How does a small helical protein grip a surface that mixes greasy side chains with serines, charged groups and backbone carbonyls? It has to cover the nonpolar patches without stranding polar groups away from water. Here the surface belongs to an archaeal protein with a phosphomevalonate dehydratase small subunit-like domain, and the binder is a 91-residue minibinder.

Target sequence: MGLGRVLVGGAGRGRPLVLDSPISPLGDIDPERGTLRGTGEELRGRLLMFPYAVGSSVGSYVLYSIASRGLAPAAVLVRRADPMLVSGCALGGIPLAELGDAYDGAKSVLSGCGLARFSASVGGGLELACEGSS

Starting binder: QPISIKDIFRVIDNLAKIIENMDDKDYSEEIFMIVLSEFKEIVSNVSISKEEAEELKKMLYDFVEKNFPDNPEIQKEAKELIKLLDEKVKQ

The two are predicted to dock like this:
Amino acid sequence: MGLGRVLVGGAGRGRPLVLDSPISPLGDIDPERGTLRGTGEELRGRLLMFPYAVGSSVGSYVLYSIASRGLAPAAVLVRRADPMLVSGCALGGIPLAELGDAYDGAKSVLSGCGLARFSASVGGGLELACEGSS
Amino acid sequence: QPISIKDIFRVIDNLAKIIENMDDKDYSEEIFMIVLSEFKEIVSNVSISKEEAEELKKMLYDFVEKNFPDNPEIQKEAKELIKLLDEKVKQ
């Protein structure tokens, strides 16, 4: 059995982007460029990890918007998922896993990892492996 | 890139899987309310044939009756989306 609970399924590979702070999609993401406003880091194709999302339901539109532009992360991995995040990922087809107690272990796998592979199946959980050091 | 009506059908399929694996009715209702709001925005901005509109209306009605039969607010919002689909086809 895989880790946590998969809310939107998918599989792929990507460079991890592990953030220690919550993300406000409306406040922190530039929807036209698919980047984090504070750092300029590109989200496209990344395995994006952060503890939880904050902000209003308008944030779901930002996630949908980056996905419709082909700029979405390959997956979103969180400790806890709120309805706004689930809605945005479902609308955008962005794989989403809520890891709960498994979050810190998964963060350990991704920290220092240059390329990771994931497989997320609804009902089956998240399979995650580091394929190369950064 | 223009979104298509087929994206709405895909999202409904994804939501069915989410709801089947979710053990929290209030959480599922909150998710679907957000999605309905976004569907209204999407429908306002795409071209839709009469056949597509009829298919989507039936799918939406059946989905709400199956998954949210006891939620009058969801039913009201879904009827508003159905009305928007009717108005869109007239244009």

Every structure and binding effect described here is computed, and none is measured. Each candidate makes one swap in the parent, the best binder so far, and is compared with it.

## Leucine at 10

What does Arg10→Leu do in the binder's first helix? It is predicted to weaken binding. The arginine only grazes the target stretch from Ala90 to Gly93, and the leucine candidate has no reliable placement. Such faint contact explains little, though a polar tip may suit the backbone there. The parent stays.

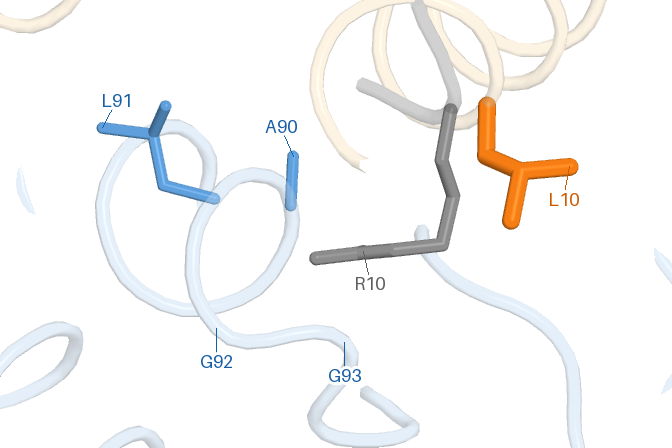
Arg10→Leu beside Ala90 to Gly93, with the old side chain gray, the new one orange and target residues blue. Dashes in these pictures mark polar contacts in a single prediction; the text goes by what most predictions agree on, which may be fewer bonds.

## Isoleucine at 27

Can Tyr27→Ile work in the second helix? Computed binding goes down sharply, and the swap is dropped. Tyrosine hydrogen-bonds to the backbone of target Ala81 and rests against Asp82 and Pro83. With isoleucine the pose is uncertain, plausibly because it has neither ring nor hydroxyl.

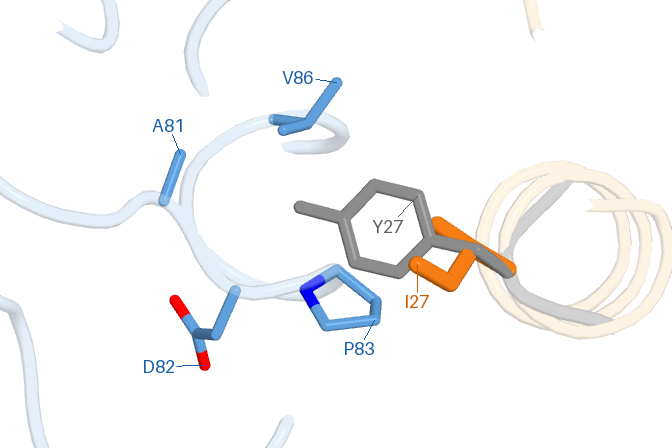
Tyr27→Ile, overlaid on the parent's pose, near target Ala81, Asp82, Pro83 and Val86.

## Aspartate at 11

How does the first helix take Val11→Asp? This candidate is expected to be a much weaker binder and is set aside. Valine lies against target Leu91, while aspartate yields no dependable pose. Burying a charge beside that leucine is probably costly.

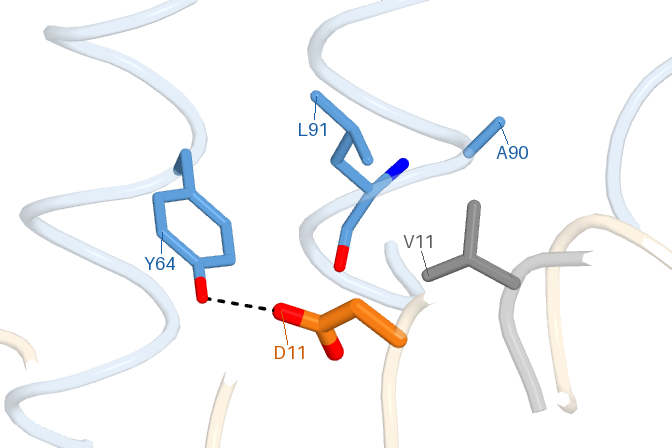
Val11→Asp with target Tyr64, Ala90 and Leu91.

## Isoleucine at 10

What about a branched side chain, Arg10→Ile? It is expected to hurt, so arginine remains. The light touch on target Ala90 to Gly93 again gives way to an unsettled pose, suggesting that a greasy group cannot replace arginine here.

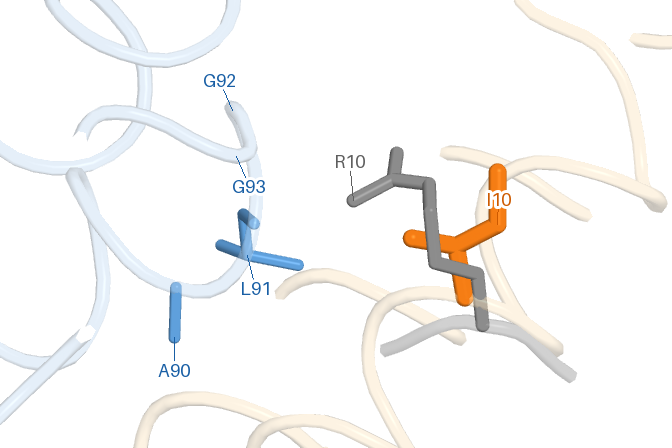
Arg10→Ile beside target Ala90 to Gly93.

## Asparagine at 22

What follows from Met22→Asn, in the loop after the first helix? Computed binding goes up, and this becomes the parent. Methionine merely brushes target Arg5 and Leu7, whereas asparagine hydrogen-bonds to Arg5, a natural partner for its amide oxygen.

Other changes may contribute. Binder Gln1, Asp7 and Arg10 gain hydrogen bonds to target Ser68, Tyr64 and the Ala90 backbone, respectively, while binder Tyr27 loses touch with target Asp82.

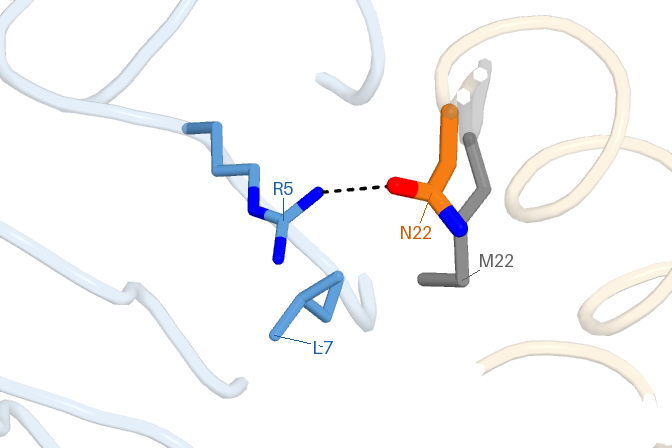
Met22→Asn with target Arg5 and Leu7.

## Histidine at 21

Does Asn21→His matter at the end of the first helix? It is predicted to strengthen binding and is carried forward. Asparagine meets only target Val122, but histidine also reaches Gly123. The ring's broader cover of this loop may outweigh the loss of the hydrogen bond from binder Asp7 to target Tyr64.

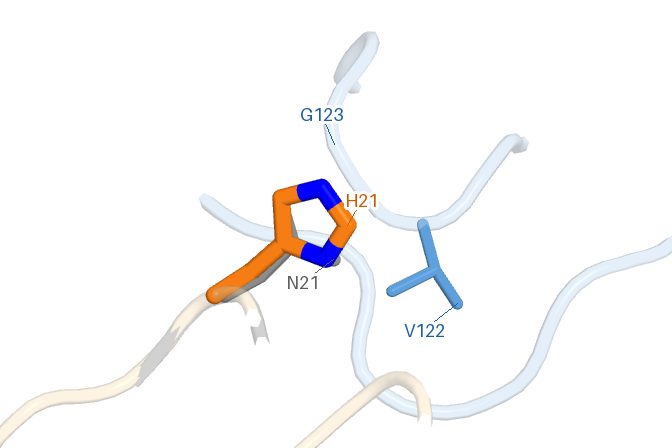
Asn21→His with target Val122 and Gly123.

## Glutamine at 10

How does a polar replacement, Arg10→Gln, fare? It is expected to hurt badly and is discarded. In this parent, arginine hydrogen-bonds to the backbone of target Ala90 and Leu91. Glutamine keeps no lasting contact, so polarity alone seems insufficient without arginine's reach or charge.

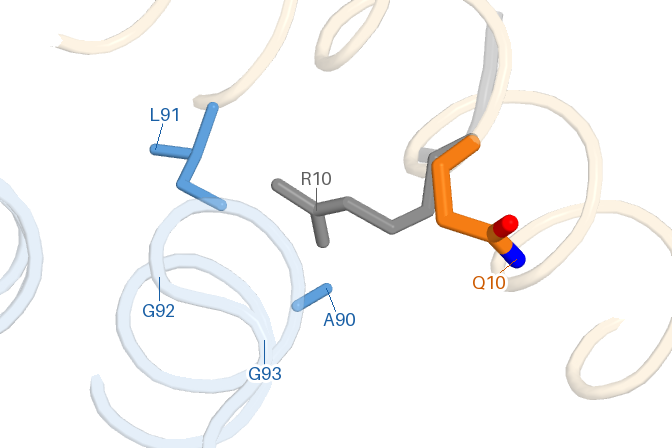
Arg10→Gln beside target Ala90 to Gly93.

## Leucine at 10, on the current parent

What does Arg10→Leu do in this newer setting? Computed binding falls steeply, and the parent stands. Leucine cannot supply the hydrogen bonds to target Ala90 and Leu91, and no trustworthy pose emerges. The penalty is larger than before, perhaps because arginine now has more to lose.

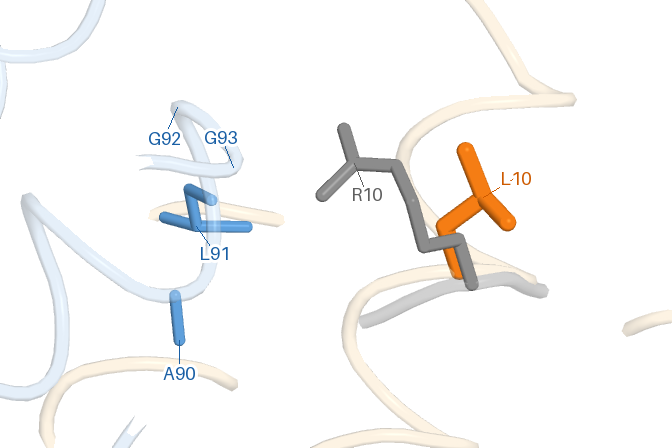
Arg10→Leu in the current parent, beside target Ala90 to Gly93.

## Arginine at 14

One helical turn along, what comes of Asn14→Arg? The candidate is expected to be a much stronger binder and takes over as parent. Asparagine hydrogen-bonds to the backbone of target Leu7 and touches Val8. Arginine instead bonds to the Ala90 backbone and lies along Ala90 and Gly93.

Binder Arg10 meanwhile loses its bonds to target Ala90 and Leu91. Position 14 may simply offer arginine a better approach to the carbonyls at the end of that target helix.

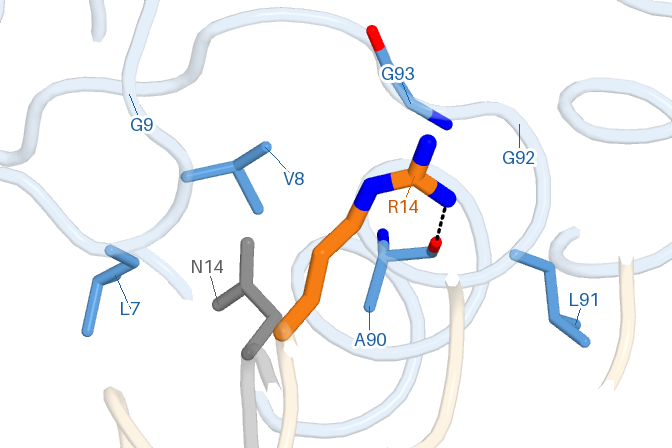
Asn14→Arg with target Leu7 to Gly9 and Ala90 to Gly93.

## Alanine at 25

Does Lys25→Ala, early in the second helix, register? Computed binding is essentially unchanged, and lysine stays. Neither side chain holds a contact with the target, so the interface has little to notice.

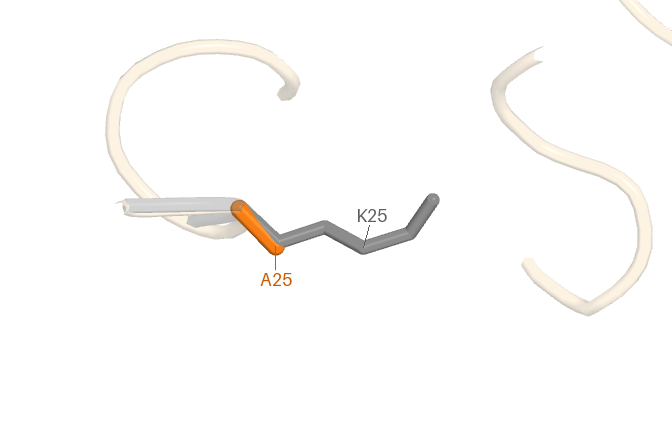
Lys25→Ala, with no target residue close enough to draw.

## Tryptophan at 17

What happens with Lys17→Trp in the first helix? It is predicted to weaken binding greatly and is not kept. Lysine just skims target Val122, and the tryptophan candidate cannot be placed with confidence. The bulky ring may crowd the interface, but the contacts do not settle the cause.

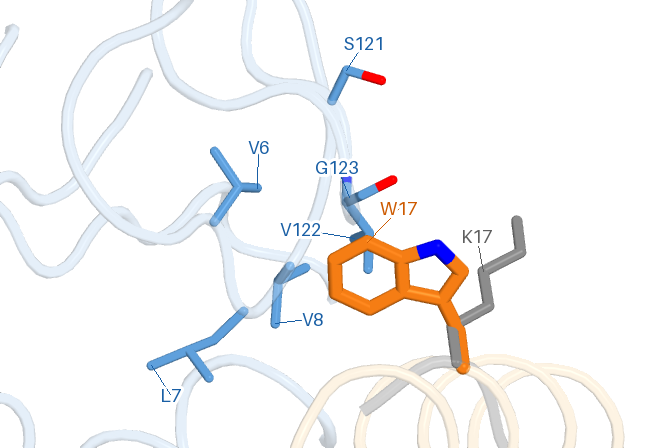
Lys17→Trp, overlaid on the parent's pose, near target Val6 to Val8 and Ser121 to Gly123.

## Threonine at 31

How does the second helix respond to Ile31→Thr? Computed binding goes down, so isoleucine is retained. Both residues touch target Val86 and bond through their backbone to Ser87, but threonine trades contact with Pro83 for Ser87. Losing nonpolar cover on the proline likely costs more than binder Tyr27 recovers through added contact with target Ala81, Asp82 and Val86.

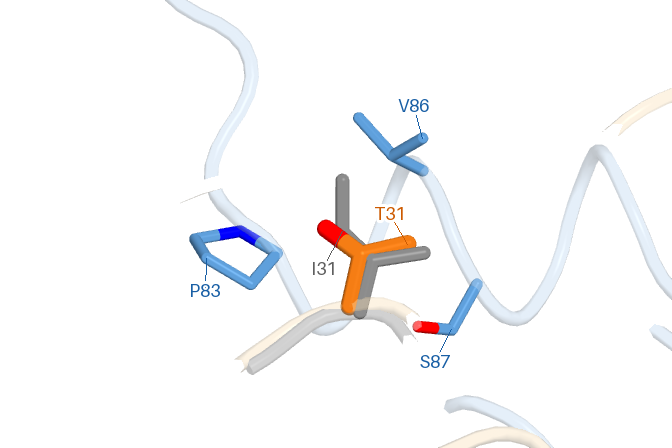
Ile31→Thr with target Pro83, Val86 and Ser87.

## Threonine at 35

And a turn further on, Val35→Thr? It is expected to make little difference, leaving the parent in place. Valine sits against target Ser87 and Leu91. Similarly shaped threonine keeps Leu91 and hydrogen-bonds to Ser87, while binder Ile31 loses its bond to that serine. The exchange seems to balance, even with new contacts to target Ser60, Tyr61 and Met84 elsewhere.

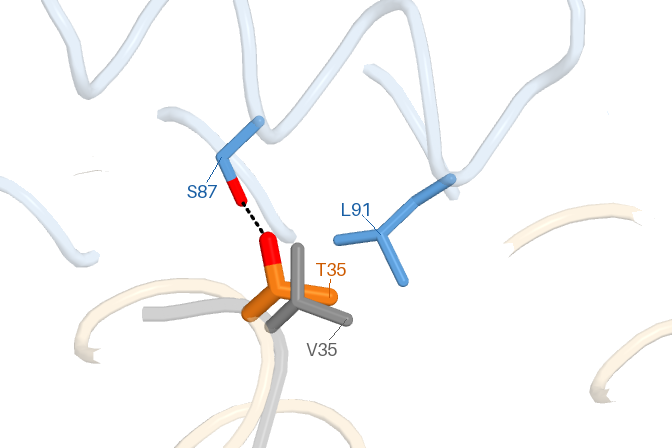
Val35→Thr with target Ser87 and Leu91.

## Methionine at 38

What is the effect of removing a second-helix charge with Glu38→Met? Predicted binding holds level, and glutamate stays. Both side chains lean on target Tyr61 and Leu91, which suggests that the carbon stem matters more than the tip.

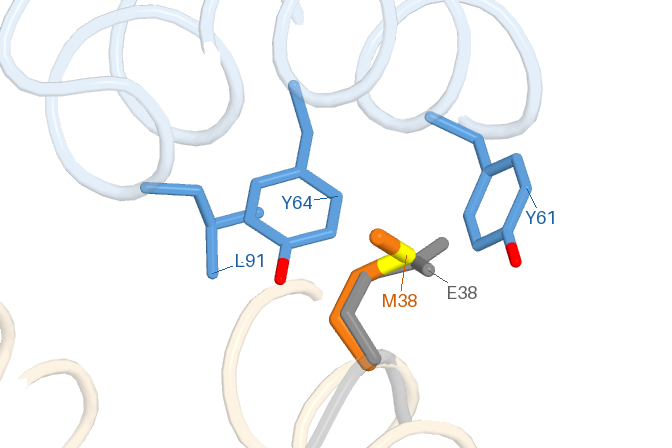
Glu38→Met with target Tyr61, Tyr64 and Leu91.

## Glutamate at 1

Does Gln1→Glu count at the binder's N-terminus? Computed binding hardly moves, and the swap is left behind. Glutamine is loosely in touch with target Ser68 and Arg69. Glutamate forms a backbone-to-backbone hydrogen bond with Ser68, which makes no use of its charge.

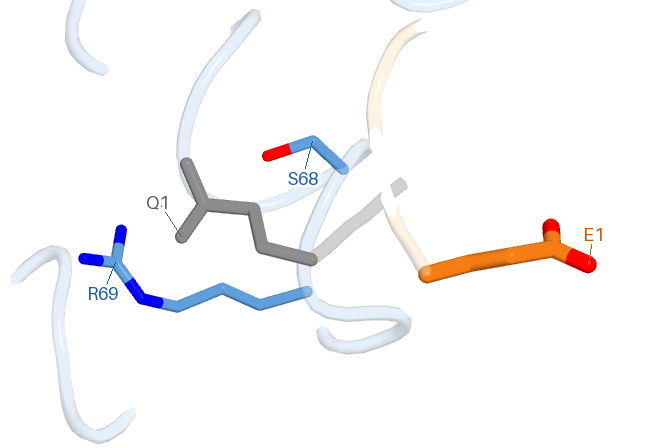
Gln1→Glu with target Ser68 and Arg69.

## Glutamine at 35

What does a longer side chain, Val35→Gln, bring? It is expected to hurt, so valine remains. Glutamine gives up target Leu91 and only brushes Ser87 and Ala90. Binder Val11, Arg14 and Ile31 each lose a contact too, although Asp7 and Ile34 make gains. Since threonine is tolerated, the position probably needs a compact, branched shape.

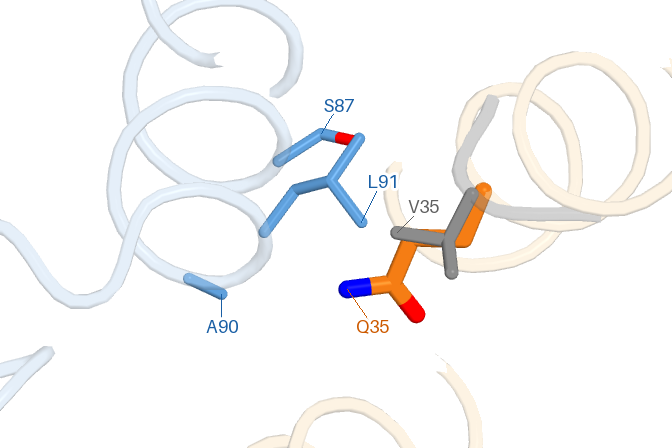
Val35→Gln with target Ser87, Ala90 and Leu91.

## Methionine at 39

How does Phe39→Met play out in the second helix? The candidate is expected to bind about as well as the parent, which stays. Methionine meets target Leu91 more faintly than phenylalanine does, and binder Val11 slips off target Ala90. A new hydrogen bond from binder Glu38 to target Ser60 may compensate.

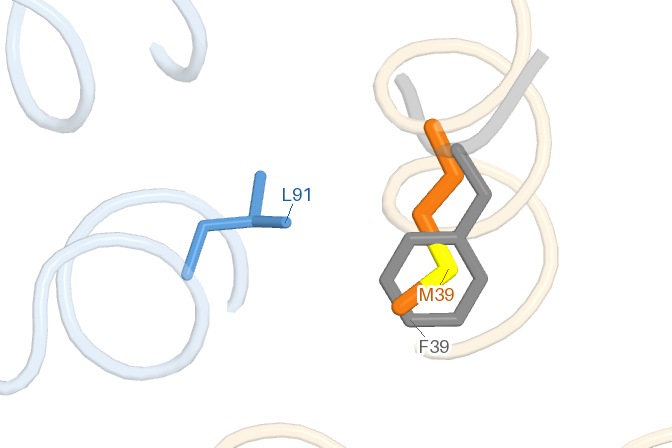
Phe39→Met with target Leu91.

## Isoleucine at 30

What changes with Glu30→Ile, also in the second helix? Computed binding is much the same, so glutamate is kept. Either residue rests on target Pro83, and a greasier side chain apparently adds nothing.

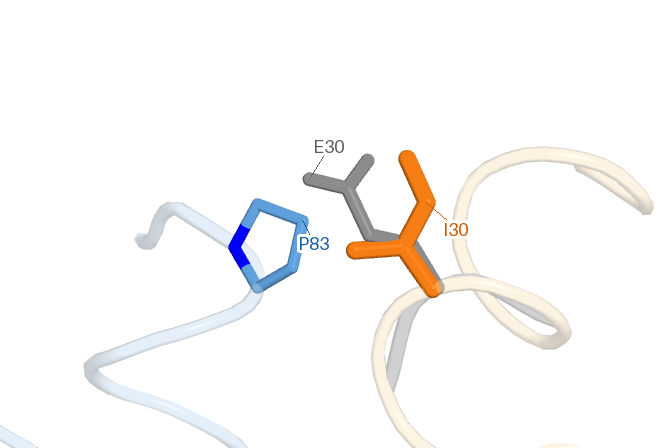
Glu30→Ile with target Pro83.

## Tryptophan at 11

What does the much larger side chain of Val11→Trp do? It is expected neither to help nor to hurt, and is not adopted. Tryptophan keeps valine's contacts with target Ala90 and Leu91 and adds hydrogen bonds to Ser87. The binder's N-terminus gains contact with target Tyr61 and Leu91, but binder Ile31 and Ile34 lose their hold on Ser87, and Ile34 also leaves Ser57. Gains and losses appear to cancel.

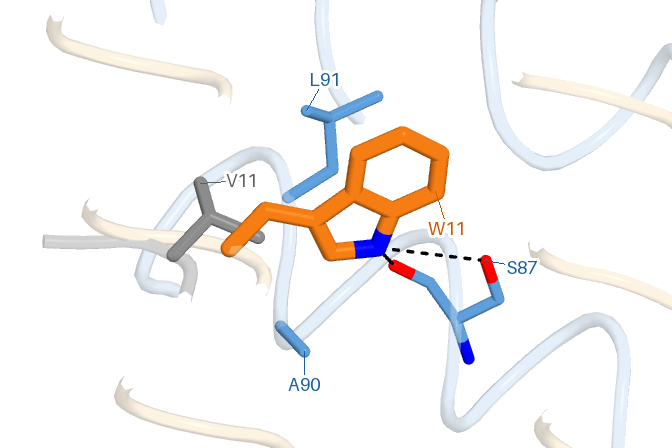
Val11→Trp with target Ser87, Ala90 and Leu91.

## What the target wants

The best design combines Met22→Asn, Asn21→His and Asn14→Arg. It is predicted to bind far more strongly than the starting binder, with a confidently modelled interface.

Final binder: QPISIKDIFRVIDRLAKIIEHNDDKDYSEEIFMIVLSEFKEIVSNVSISKEEAEELKKMLYDFVEKNFPDNPEIQKEAKELIKLLDEKVKQ

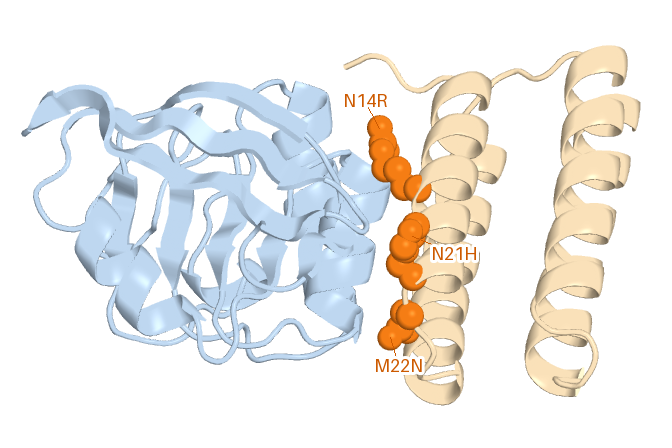
The final complex, with the target pale blue, the binder pale orange and side chains that differ from the start as orange spheres.

The predictions favor a largely nonpolar center over the target helix running from Pro83 to Leu91. Binder Ile31 covers Pro83 and Val86, Ile34 spans Ser57, Pro83 and Ser87, and Val11, Val35 and Phe39 gather around Leu91. Position 31 prefers isoleucine to threonine, 35 suits a compact branched residue, and 11 accepts a small or large hydrophobic one. Binder Ile18 on target Leu7 and Ile42 on target Tyr64 extend the cover, though neither is varied here.

Around that center, the predictions favor well-placed hydrogen bonds: binder Arg14 to the target's Ala90 backbone, Tyr27 to its Ala81 backbone and Asn22 to its Arg5. Binder His21 adds a ring against target Val122 and Gly123. Positions 1, 25, 30, 38 and 39 tolerate the swaps tried.

They argue against aspartate at binder position 11, tryptophan at 17, isoleucine at 27 and glutamine at 35. Arg10 is also best left alone, although all its replacements are tried before Arg14 takes over the bond to target Ala90.